Editing a nanobody against a phage head-tail adapter protein

The target is a phage head-tail adapter protein from Bacillaceae: MWKNEYKPPRLKSSDLRIPVTFYEYEEKQGPLPGQKEKKILFECLAKIDGIWLKDMERAKQNGTLSEVTVIIRDPIGSYVPTNKHYIEINDDLYPDHYNIKHVQPDVQDRSFINIIGKLAS

The starting binder is a nanobody of 118 residues: QVQLVESGGGLVQPGGSLRLSCVASGFTVSDVNMNWFRQAPGKEREFVAGVFALGGSAYYADSVKGRFTVSRDDAKNTVYLQMNSLKPEDTGVYYCKRPRTRESGSLWGQGTQVTVSS

Modelled complex:
């Protein structure tokens, strides 16, 4: 029995085109308590994906995006994204920064991971 | 006062080489990602290459991979674009850009003209 199957296109490394910075805040050494300093943890190219078209239109009106999906190649031990970390997207369309809420491997290609970031305050 | 000043453009034959420089003032180039863009006549600006702040590793548009090299000299606060094996399609105005960050808006240089023709 022969079956005709359509496969959707797989994500390719060439689709990862937007530079992103992963960082955390850590306590600043010094006399003033409670100060924090940005520490860059990892940098890579990403694809920004998801249901963002309406969010982009809303962001043009309000100047913010509420949630983004960031797709990167799995760093495999070089960096482990956690919900303590933040994402800066180095593109004018994404002027804010995001806190990682969820990380999951791509179902079709485990060499990629999908990172859900929500607008950070 | 922050600014970016590009230089090193010119007229070159196909297959030739040029090295562009981008000198930054008012901020430290190693603190941020730095990018090169280009704009051909009648077209929109397109990304060419960039260098990450951490470790200074580079990333490239597919159209220039293997031909162009971006680098950074932190002592001179300067970003370079080495362009080899130039093609007529590389013709355009090349801009240095500091991408937007949480702390500051994006910053563009004035551009430097690159013309590749026989």

The site spans target strands bearing Pro19, Ile40, Glu43, Cys44 and Leu45, and a polar, acidic loop running from Asn90 to His97. The nanobody's CDR2 loop lies against the strands, CDR1 reaches Asn90, and CDR3 follows the target loop. Residues are numbered sequentially along each chain, without an antibody numbering scheme. All structures and binding effects here are predictions, and none has been measured. Each candidate edits the best design so far and is compared with it.

1. Problem: In the computational model, does asparagine 33 to isoleucine tighten or loosen the complex? Solution: It tightens the modelled complex. In CDR1, Asn33 rests against the target's Asn90 and hydrogen-bonds to it. Ile33 gives up the bond but keeps the packing, which suggests that a nonpolar side chain filling this space is worth more than the polar link. The edit is carried forward.

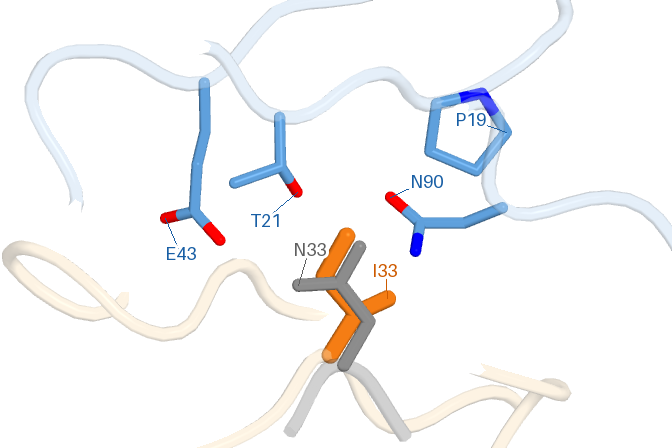
Asparagine 33 to isoleucine, with the old side chain gray, the new one orange, and target residues Pro19, Thr21, Glu43 and Asn90 blue. Only one of the repeated predictions is pictured each time, with dashes for its possible hydrogen bonds; the text goes by what most predictions agree on, which may be fewer bonds.

2. Problem: Does aspartate 31 to tryptophan help or hurt? Solution: It hurts predicted binding badly. Asp31 in CDR1 only grazes the target's Ile40, yet with tryptophan there the nanobody cannot be placed reliably. So light a contact does not explain the loss, although the bulky ring might disturb the shape of CDR1.

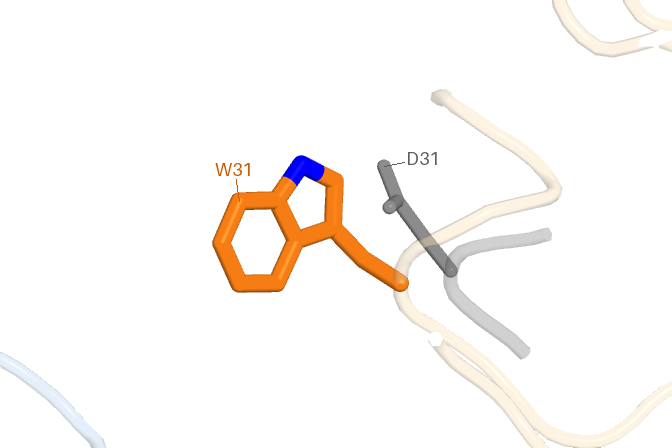
Aspartate 31 to tryptophan, with no target residue near enough to be drawn.

3. Problem: Can I order phenylalanine 52 to serine without worrying about losing binding? Solution: No, binding is predicted to drop sharply. Phe52 in CDR2 spreads its ring across the target's Pro19, Glu43, Cys44 and Leu45. The serine candidate has no dependable binding mode, probably because a small polar side chain leaves that surface uncovered.

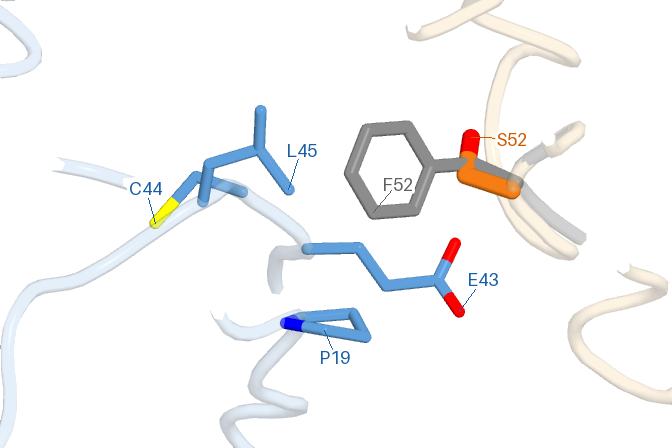
Phenylalanine 52 to serine, laid onto the earlier design's pose beside target residues Pro19, Glu43, Cys44 and Leu45.

4. Problem: In the model, does threonine 101 to aspartate tighten or loosen the complex? Solution: Neither; the modelled complex is about as stable as before. Both residues merely brush the target's Glu88 from CDR3. The binder's Pro99 gains contact with the target's Asn90, while its Arg102 loses a backbone hydrogen bond to Glu88, changes that may cancel. Threonine stays.

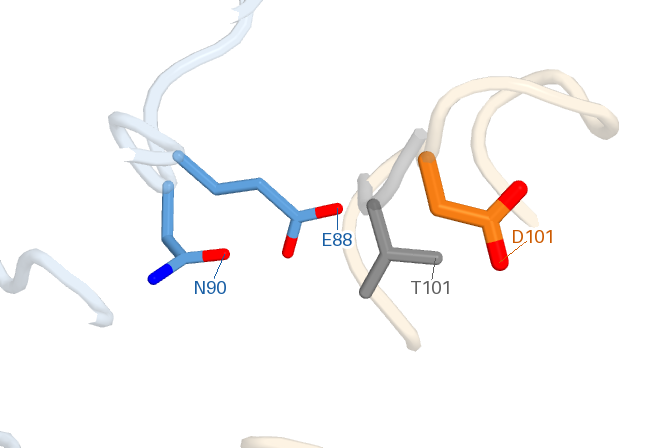
Threonine 101 to aspartate, near target residues Glu88 and Asn90.

5. Problem: Does leucine 54 to glutamate help or hurt? Solution: It is predicted to hurt greatly. Leu54 in CDR2 leans on the target's Ile40 and makes a backbone hydrogen bond with Glu43. With glutamate, the docking becomes uncertain. A carboxylate is presumably a poor partner for nonpolar Ile40, and Glu43 may repel it.

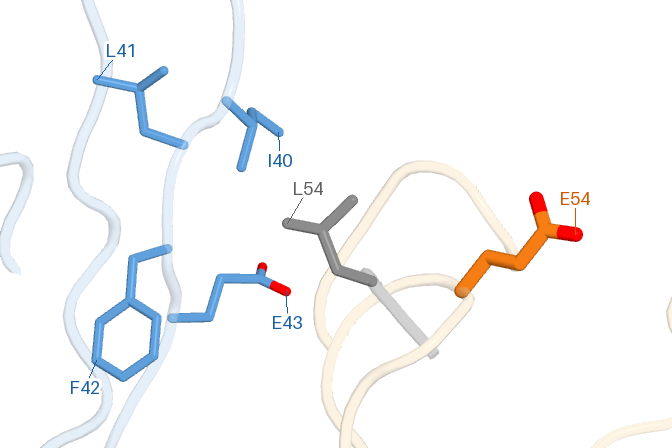
Leucine 54 to glutamate, overlaid on the earlier pose with target residues Ile40, Leu41, Phe42 and Glu43.

6. Problem: Can I order leucine 54 to histidine without risking binding? Solution: No, predicted binding falls steeply. The leucine's contacts with the target's Ile40 and Glu43 give way to an unreliable placement. Histidine is usually neutral, so charge repulsion is unlikely to be the whole story here. Its flat, polar ring probably fits Ile40 less well than leucine does.

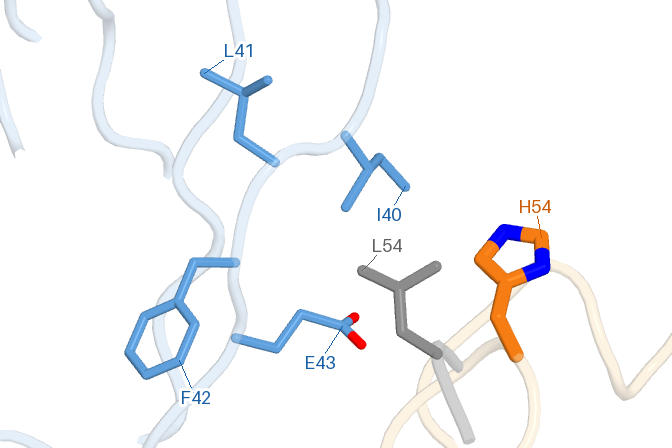
Leucine 54 to histidine, overlaid on the earlier pose with target residues Ile40 through Glu43.

7. Problem: Does tyrosine 59 to serine tighten or loosen the modelled complex? Solution: It loosens the modelled complex greatly. Tyr59 in CDR2 covers the target's Pro19 and Leu45, and with serine no convincing arrangement emerges. Aromatic rings pack well against proline and leucine, and serine, though it retains a hydroxyl, is probably too short to reach them.

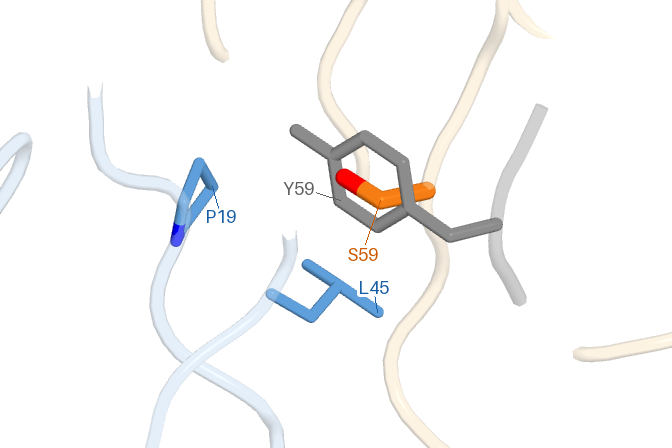
Tyrosine 59 to serine, with target residues Pro19 and Leu45.

8. Problem: Do alanine 53 to asparagine and glutamate 103 to tyrosine together help or hurt? Solution: They hurt predicted binding. In CDR2, Asn53 keeps alanine's backbone hydrogen bond to the target's Glu43, adds a side-chain bond to it, and nestles against Ile40 and Glu43. In CDR3, Glu103 forms a salt bridge with the target's Lys38, despite lying near the like-charged Glu88, whereas Tyr103 finds no lasting partner. Elsewhere in the binder, Ile33 gains packing on Pro19 and Arg100 gains hydrogen bonds with Asp92, but Arg102 loses its backbone bond to Glu88. The CDR3 losses may outweigh the gains, though neither edit can be blamed alone.

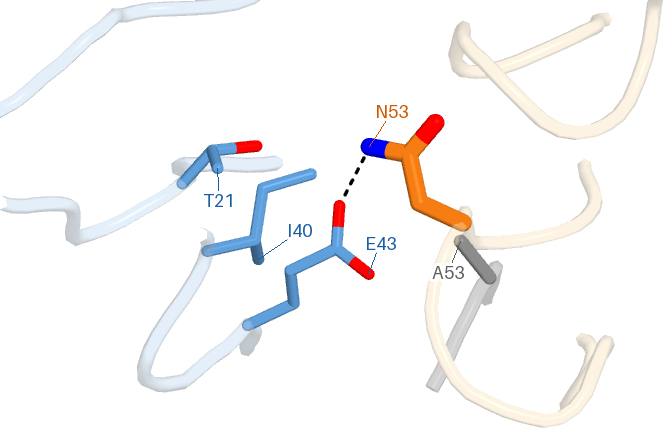
Alanine 53 to asparagine, with target residues Thr21, Ile40 and Glu43.

9. Problem: Can I order tyrosine 59 to phenylalanine without worrying about losing binding? Solution: Yes, binding is expected to hold steady. Phe59 covers the target's Pro19 and Leu45 as tyrosine does, and the binder's Pro99 picks up contact with Asn90. The ring appears to do the work, with the hydroxyl dispensable. With no clear gain, tyrosine stays.

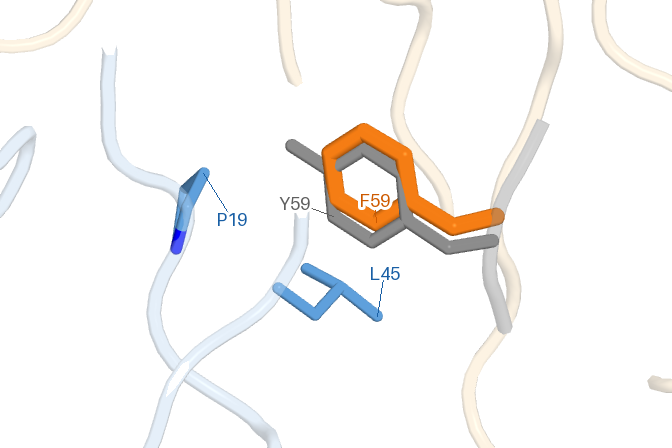
Tyrosine 59 to phenylalanine, with target residues Pro19 and Leu45.

10. Problem: In the model, do phenylalanine 52 to asparagine and leucine 54 to isoleucine tighten or loosen the complex? Solution: They loosen the modelled complex severely. The original pair covers target strand residues including Ile40, Cys44 and Leu45, while the new pair yields no trustworthy structure. Losing the ring could be enough, as it is with serine, so isoleucine's own effect remains unknown.

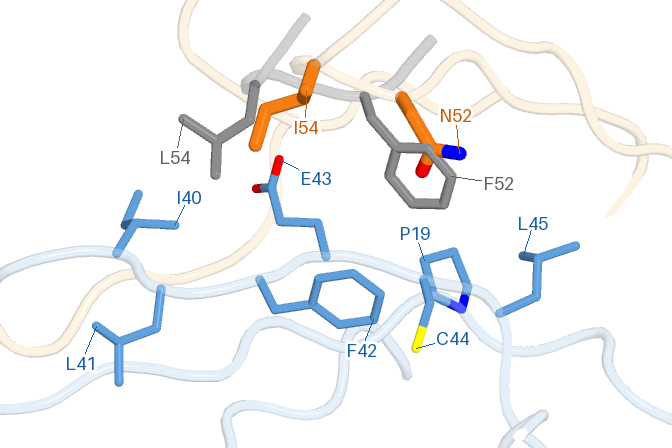
Phenylalanine 52 to asparagine and leucine 54 to isoleucine, with target residues Pro19 and Ile40 through Leu45.

11. Problem: Does tyrosine 59 to leucine help or hurt? Solution: It hurts heavily in the prediction. Without the ring over the target's Pro19 and Leu45, the nanobody's position is again in doubt. Since phenylalanine is tolerated and leucine is not, this patch seems to need a broad, flat face as well as hydrophobicity.

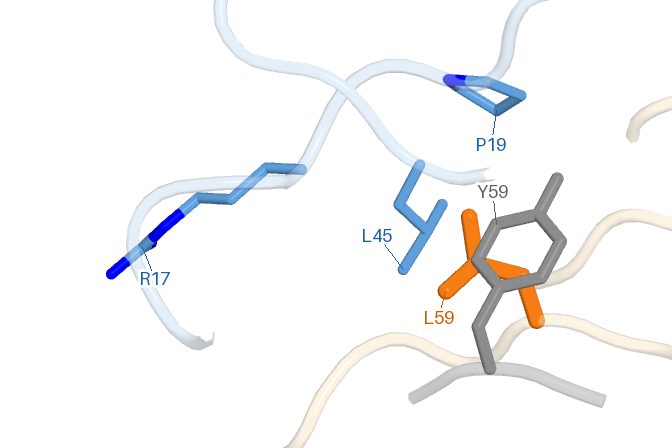
Tyrosine 59 to leucine, with target residues Arg17, Pro19 and Leu45.

12. Problem: Can I order tyrosine 59 to arginine with serine 106 to alanine and keep binding? Solution: No, a large drop is predicted. Arg59 still lies against the target's Pro19 and Leu45, Ala106 in CDR3 skims Asp92 as serine does, and the binder's Pro99 gains contact with Asn90. These contacts do not account for the drop. A need for an aromatic residue at 59 would fit, but the edits are not tested separately.

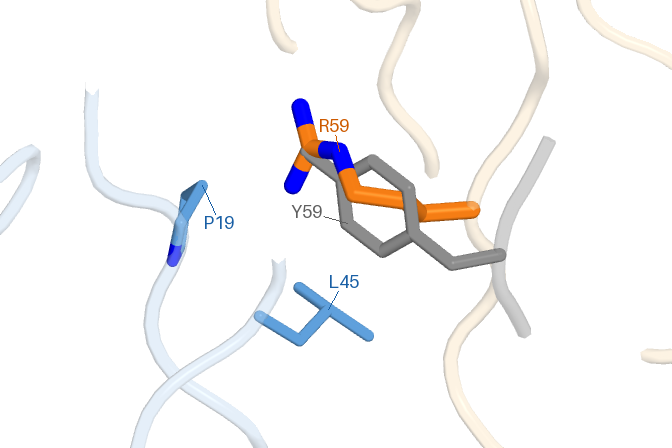
Tyrosine 59 to arginine, with target residues Pro19 and Leu45.

13. Problem: Does leucine 54 to tyrosine tighten or loosen the computed complex? Solution: It loosens the computed complex greatly. Where leucine sits against the target's Ile40 with a backbone bond to Glu43, tyrosine gives no reliable fit. With glutamate and histidine also faring badly, the position seems to prefer a moderately sized aliphatic side chain.

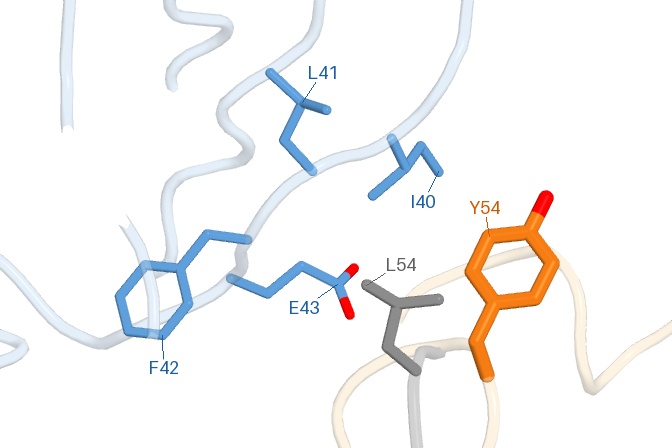
Leucine 54 to tyrosine, overlaid on the earlier pose with target residues Ile40 through Glu43.

14. Problem: Do phenylalanine 52 to tryptophan and leucine 54 to glutamine help or hurt? Solution: They hurt predicted binding severely. CDR2's packing on the target's Pro19, Ile40 and Glu43 through Leu45 is replaced by an uncertain docking. Tryptophan may be too large, or glutamine too polar, and the paired edits cannot tell us which.

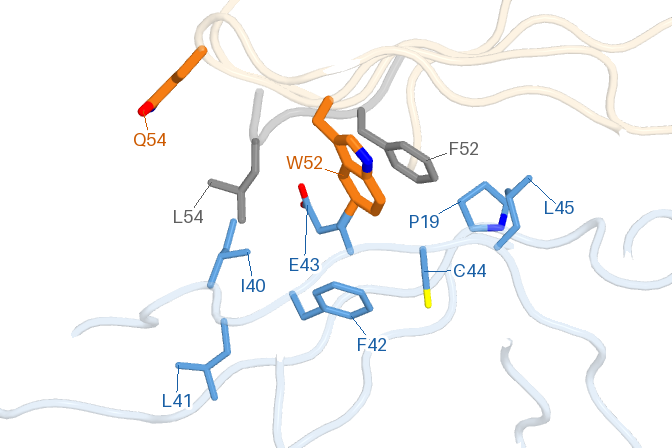
Phenylalanine 52 to tryptophan and leucine 54 to glutamine, with target residues Pro19 and Ile40 through Leu45.

15. Problem: Can I order arginine 100 to lysine without worrying about losing binding? Solution: Yes, binding is predicted to improve. Arg100 in CDR3 rests on the target's Pro95. Lys100 instead lies against Asp92 and hydrogen-bonds to the backbone of Asp92 and Tyr94. The charge is unchanged, so the gain may come from a compact amino group fitting among the loop's carbonyls. The binder's Pro99 also gains contact with Asn90, while its Phe52 slips off Pro19. This candidate becomes the best design so far.

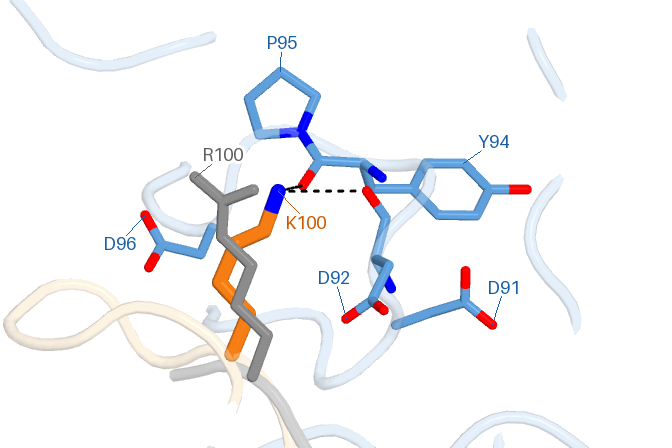
Arginine 100 to lysine, with target residues Asp91, Asp92, Tyr94, Pro95 and Asp96.

16. Problem: In the model, does arginine 102 to phenylalanine tighten or loosen the complex? Solution: Neither; predicted binding is about the same. Phe102 in CDR3 keeps the backbone hydrogen bond to the target's Glu88 and the packing against Asp96 and His97. Arginine's hydrogen bond to His97 disappears, as does the bond from the binder's Lys100 to Tyr94. Backbone pairing and bulk seem to matter more here than charge. Arginine stays.

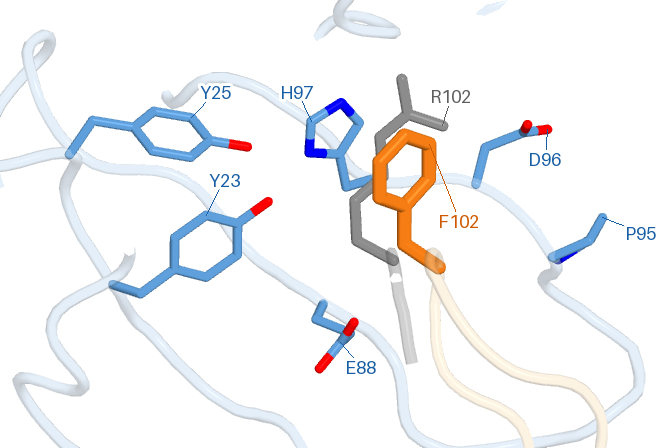
Arginine 102 to phenylalanine, with target residues including Glu88, Asp96 and His97.

17. Problem: Do alanine 53 to serine and proline 99 to leucine help or hurt? Solution: They help predicted binding. Ser53 retains the backbone bond to the target's Glu43 and adds a hydrogen bond through its hydroxyl. Leu99 in CDR3 keeps proline's contact with the target's Asn90 and extends to Pro19. The binder's Ile33 now meets Glu43, and its Lys100 touches Asn90 and bonds to the backbone of Ile89. Either the added polar link or the longer nonpolar reach could be responsible, and both edits are carried forward.

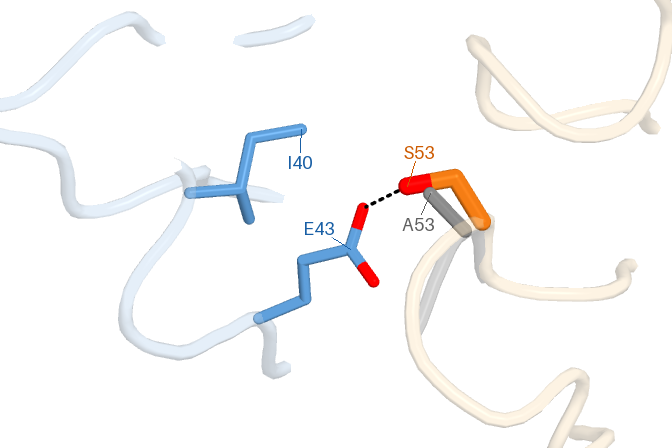
Alanine 53 to serine, with target residues Ile40 and Glu43.

18. Problem: Can I order serine 53 to isoleucine with lysine 100 to arginine and keep binding? Solution: Yes, predicted binding holds steady. Ile53 trades the hydroxyl bond for packing against the target's Ile40 and Glu43. Arg100 loses lysine's bonds to the backbone of Ile89 and Tyr94 but stays along the target loop, adding contact with Asp92. Neighbouring binder residues both gain and lose packing. Since lysine beats arginine when tested alone, isoleucine may be compensating, though that is untested. Neither edit is kept.

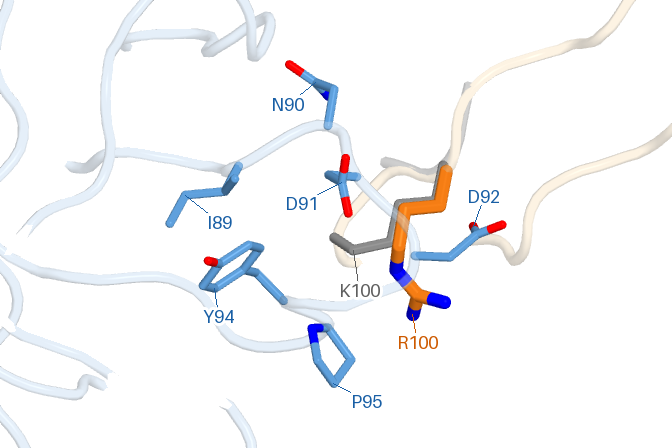
Lysine 100 to arginine, with target residues Ile89 through Asp92, Tyr94 and Pro95.

19. Problem: In the model, does threonine 101 to lysine tighten or loosen the complex? Solution: It loosens the modelled complex greatly. Thr101 lightly touches the target's Lys38, Glu88 and Asn90, while Lys101 holds no consistent contact. The binder's Lys100 and Arg102 lose their backbone bonds to Asn90 and Glu88, and its Ser53 loses the side-chain bond to Glu43, although Phe52 regains Pro19. As aspartate is tolerated in an earlier design, a long, positive side chain near Lys38 may be what unsettles CDR3.

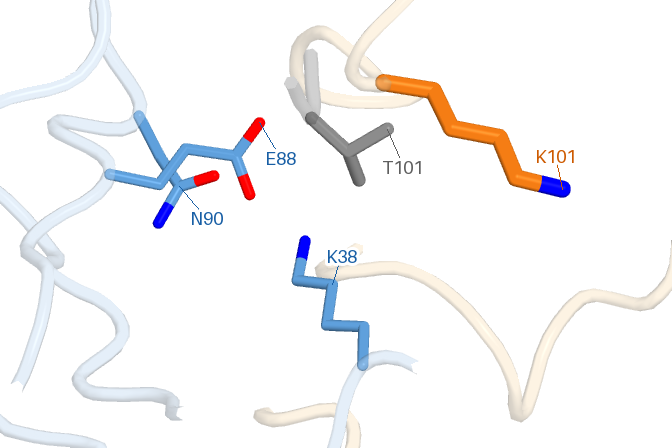
Threonine 101 to lysine, with target residues Lys38, Glu88 and Asn90.

The best design overall is candidate 17, which carries asparagine 33 to isoleucine, alanine 53 to serine, proline 99 to leucine and arginine 100 to lysine. It is predicted to bind far better than the starting nanobody, and its interface is modelled with confidence.

Its sequence is: QVQLVESGGGLVQPGGSLRLSCVASGFTVSDVIMNWFRQAPGKEREFVAGVFSLGGSAYYADSVKGRFTVSRDDAKNTVYLQMNSLKPEDTGVYYCKRLKTRESGSLWGQGTQVTVSS

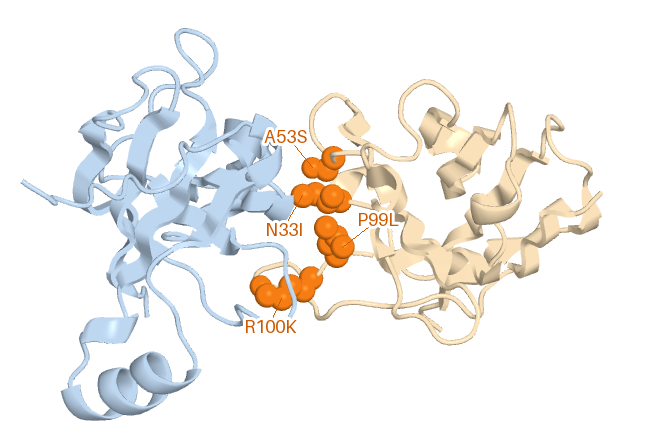
The whole final complex, with the target pale blue, the binder pale orange, and side chains that differ from the start as orange spheres.

Against the target's strands, the predictions favor a closely fitted, largely nonpolar CDR2: phenylalanine at 52 over Glu43, Cys44 and Leu45, leucine at 54 against Ile40, and tyrosine or phenylalanine at 59 on Leu45. They also favor isoleucine at 33 beside the target's Asn90 and, as a pair, serine at 53 bonding to Glu43 with leucine at 99 spanning Pro19 and Asn90.

Along the acidic loop, they favor lysine at binder position 100, bonding to the target's backbone, and a short side chain at 101, while 102 accepts arginine or phenylalanine. The best design also has salt bridges from its Lys97 to the target's Asp92 and from its Glu103 to Lys38, though neither is tested alone. The predictions argue against giving up the rings at 52 and 59, placing charged or aromatic residues at 54, and introducing tryptophan at 31 or lysine at 101.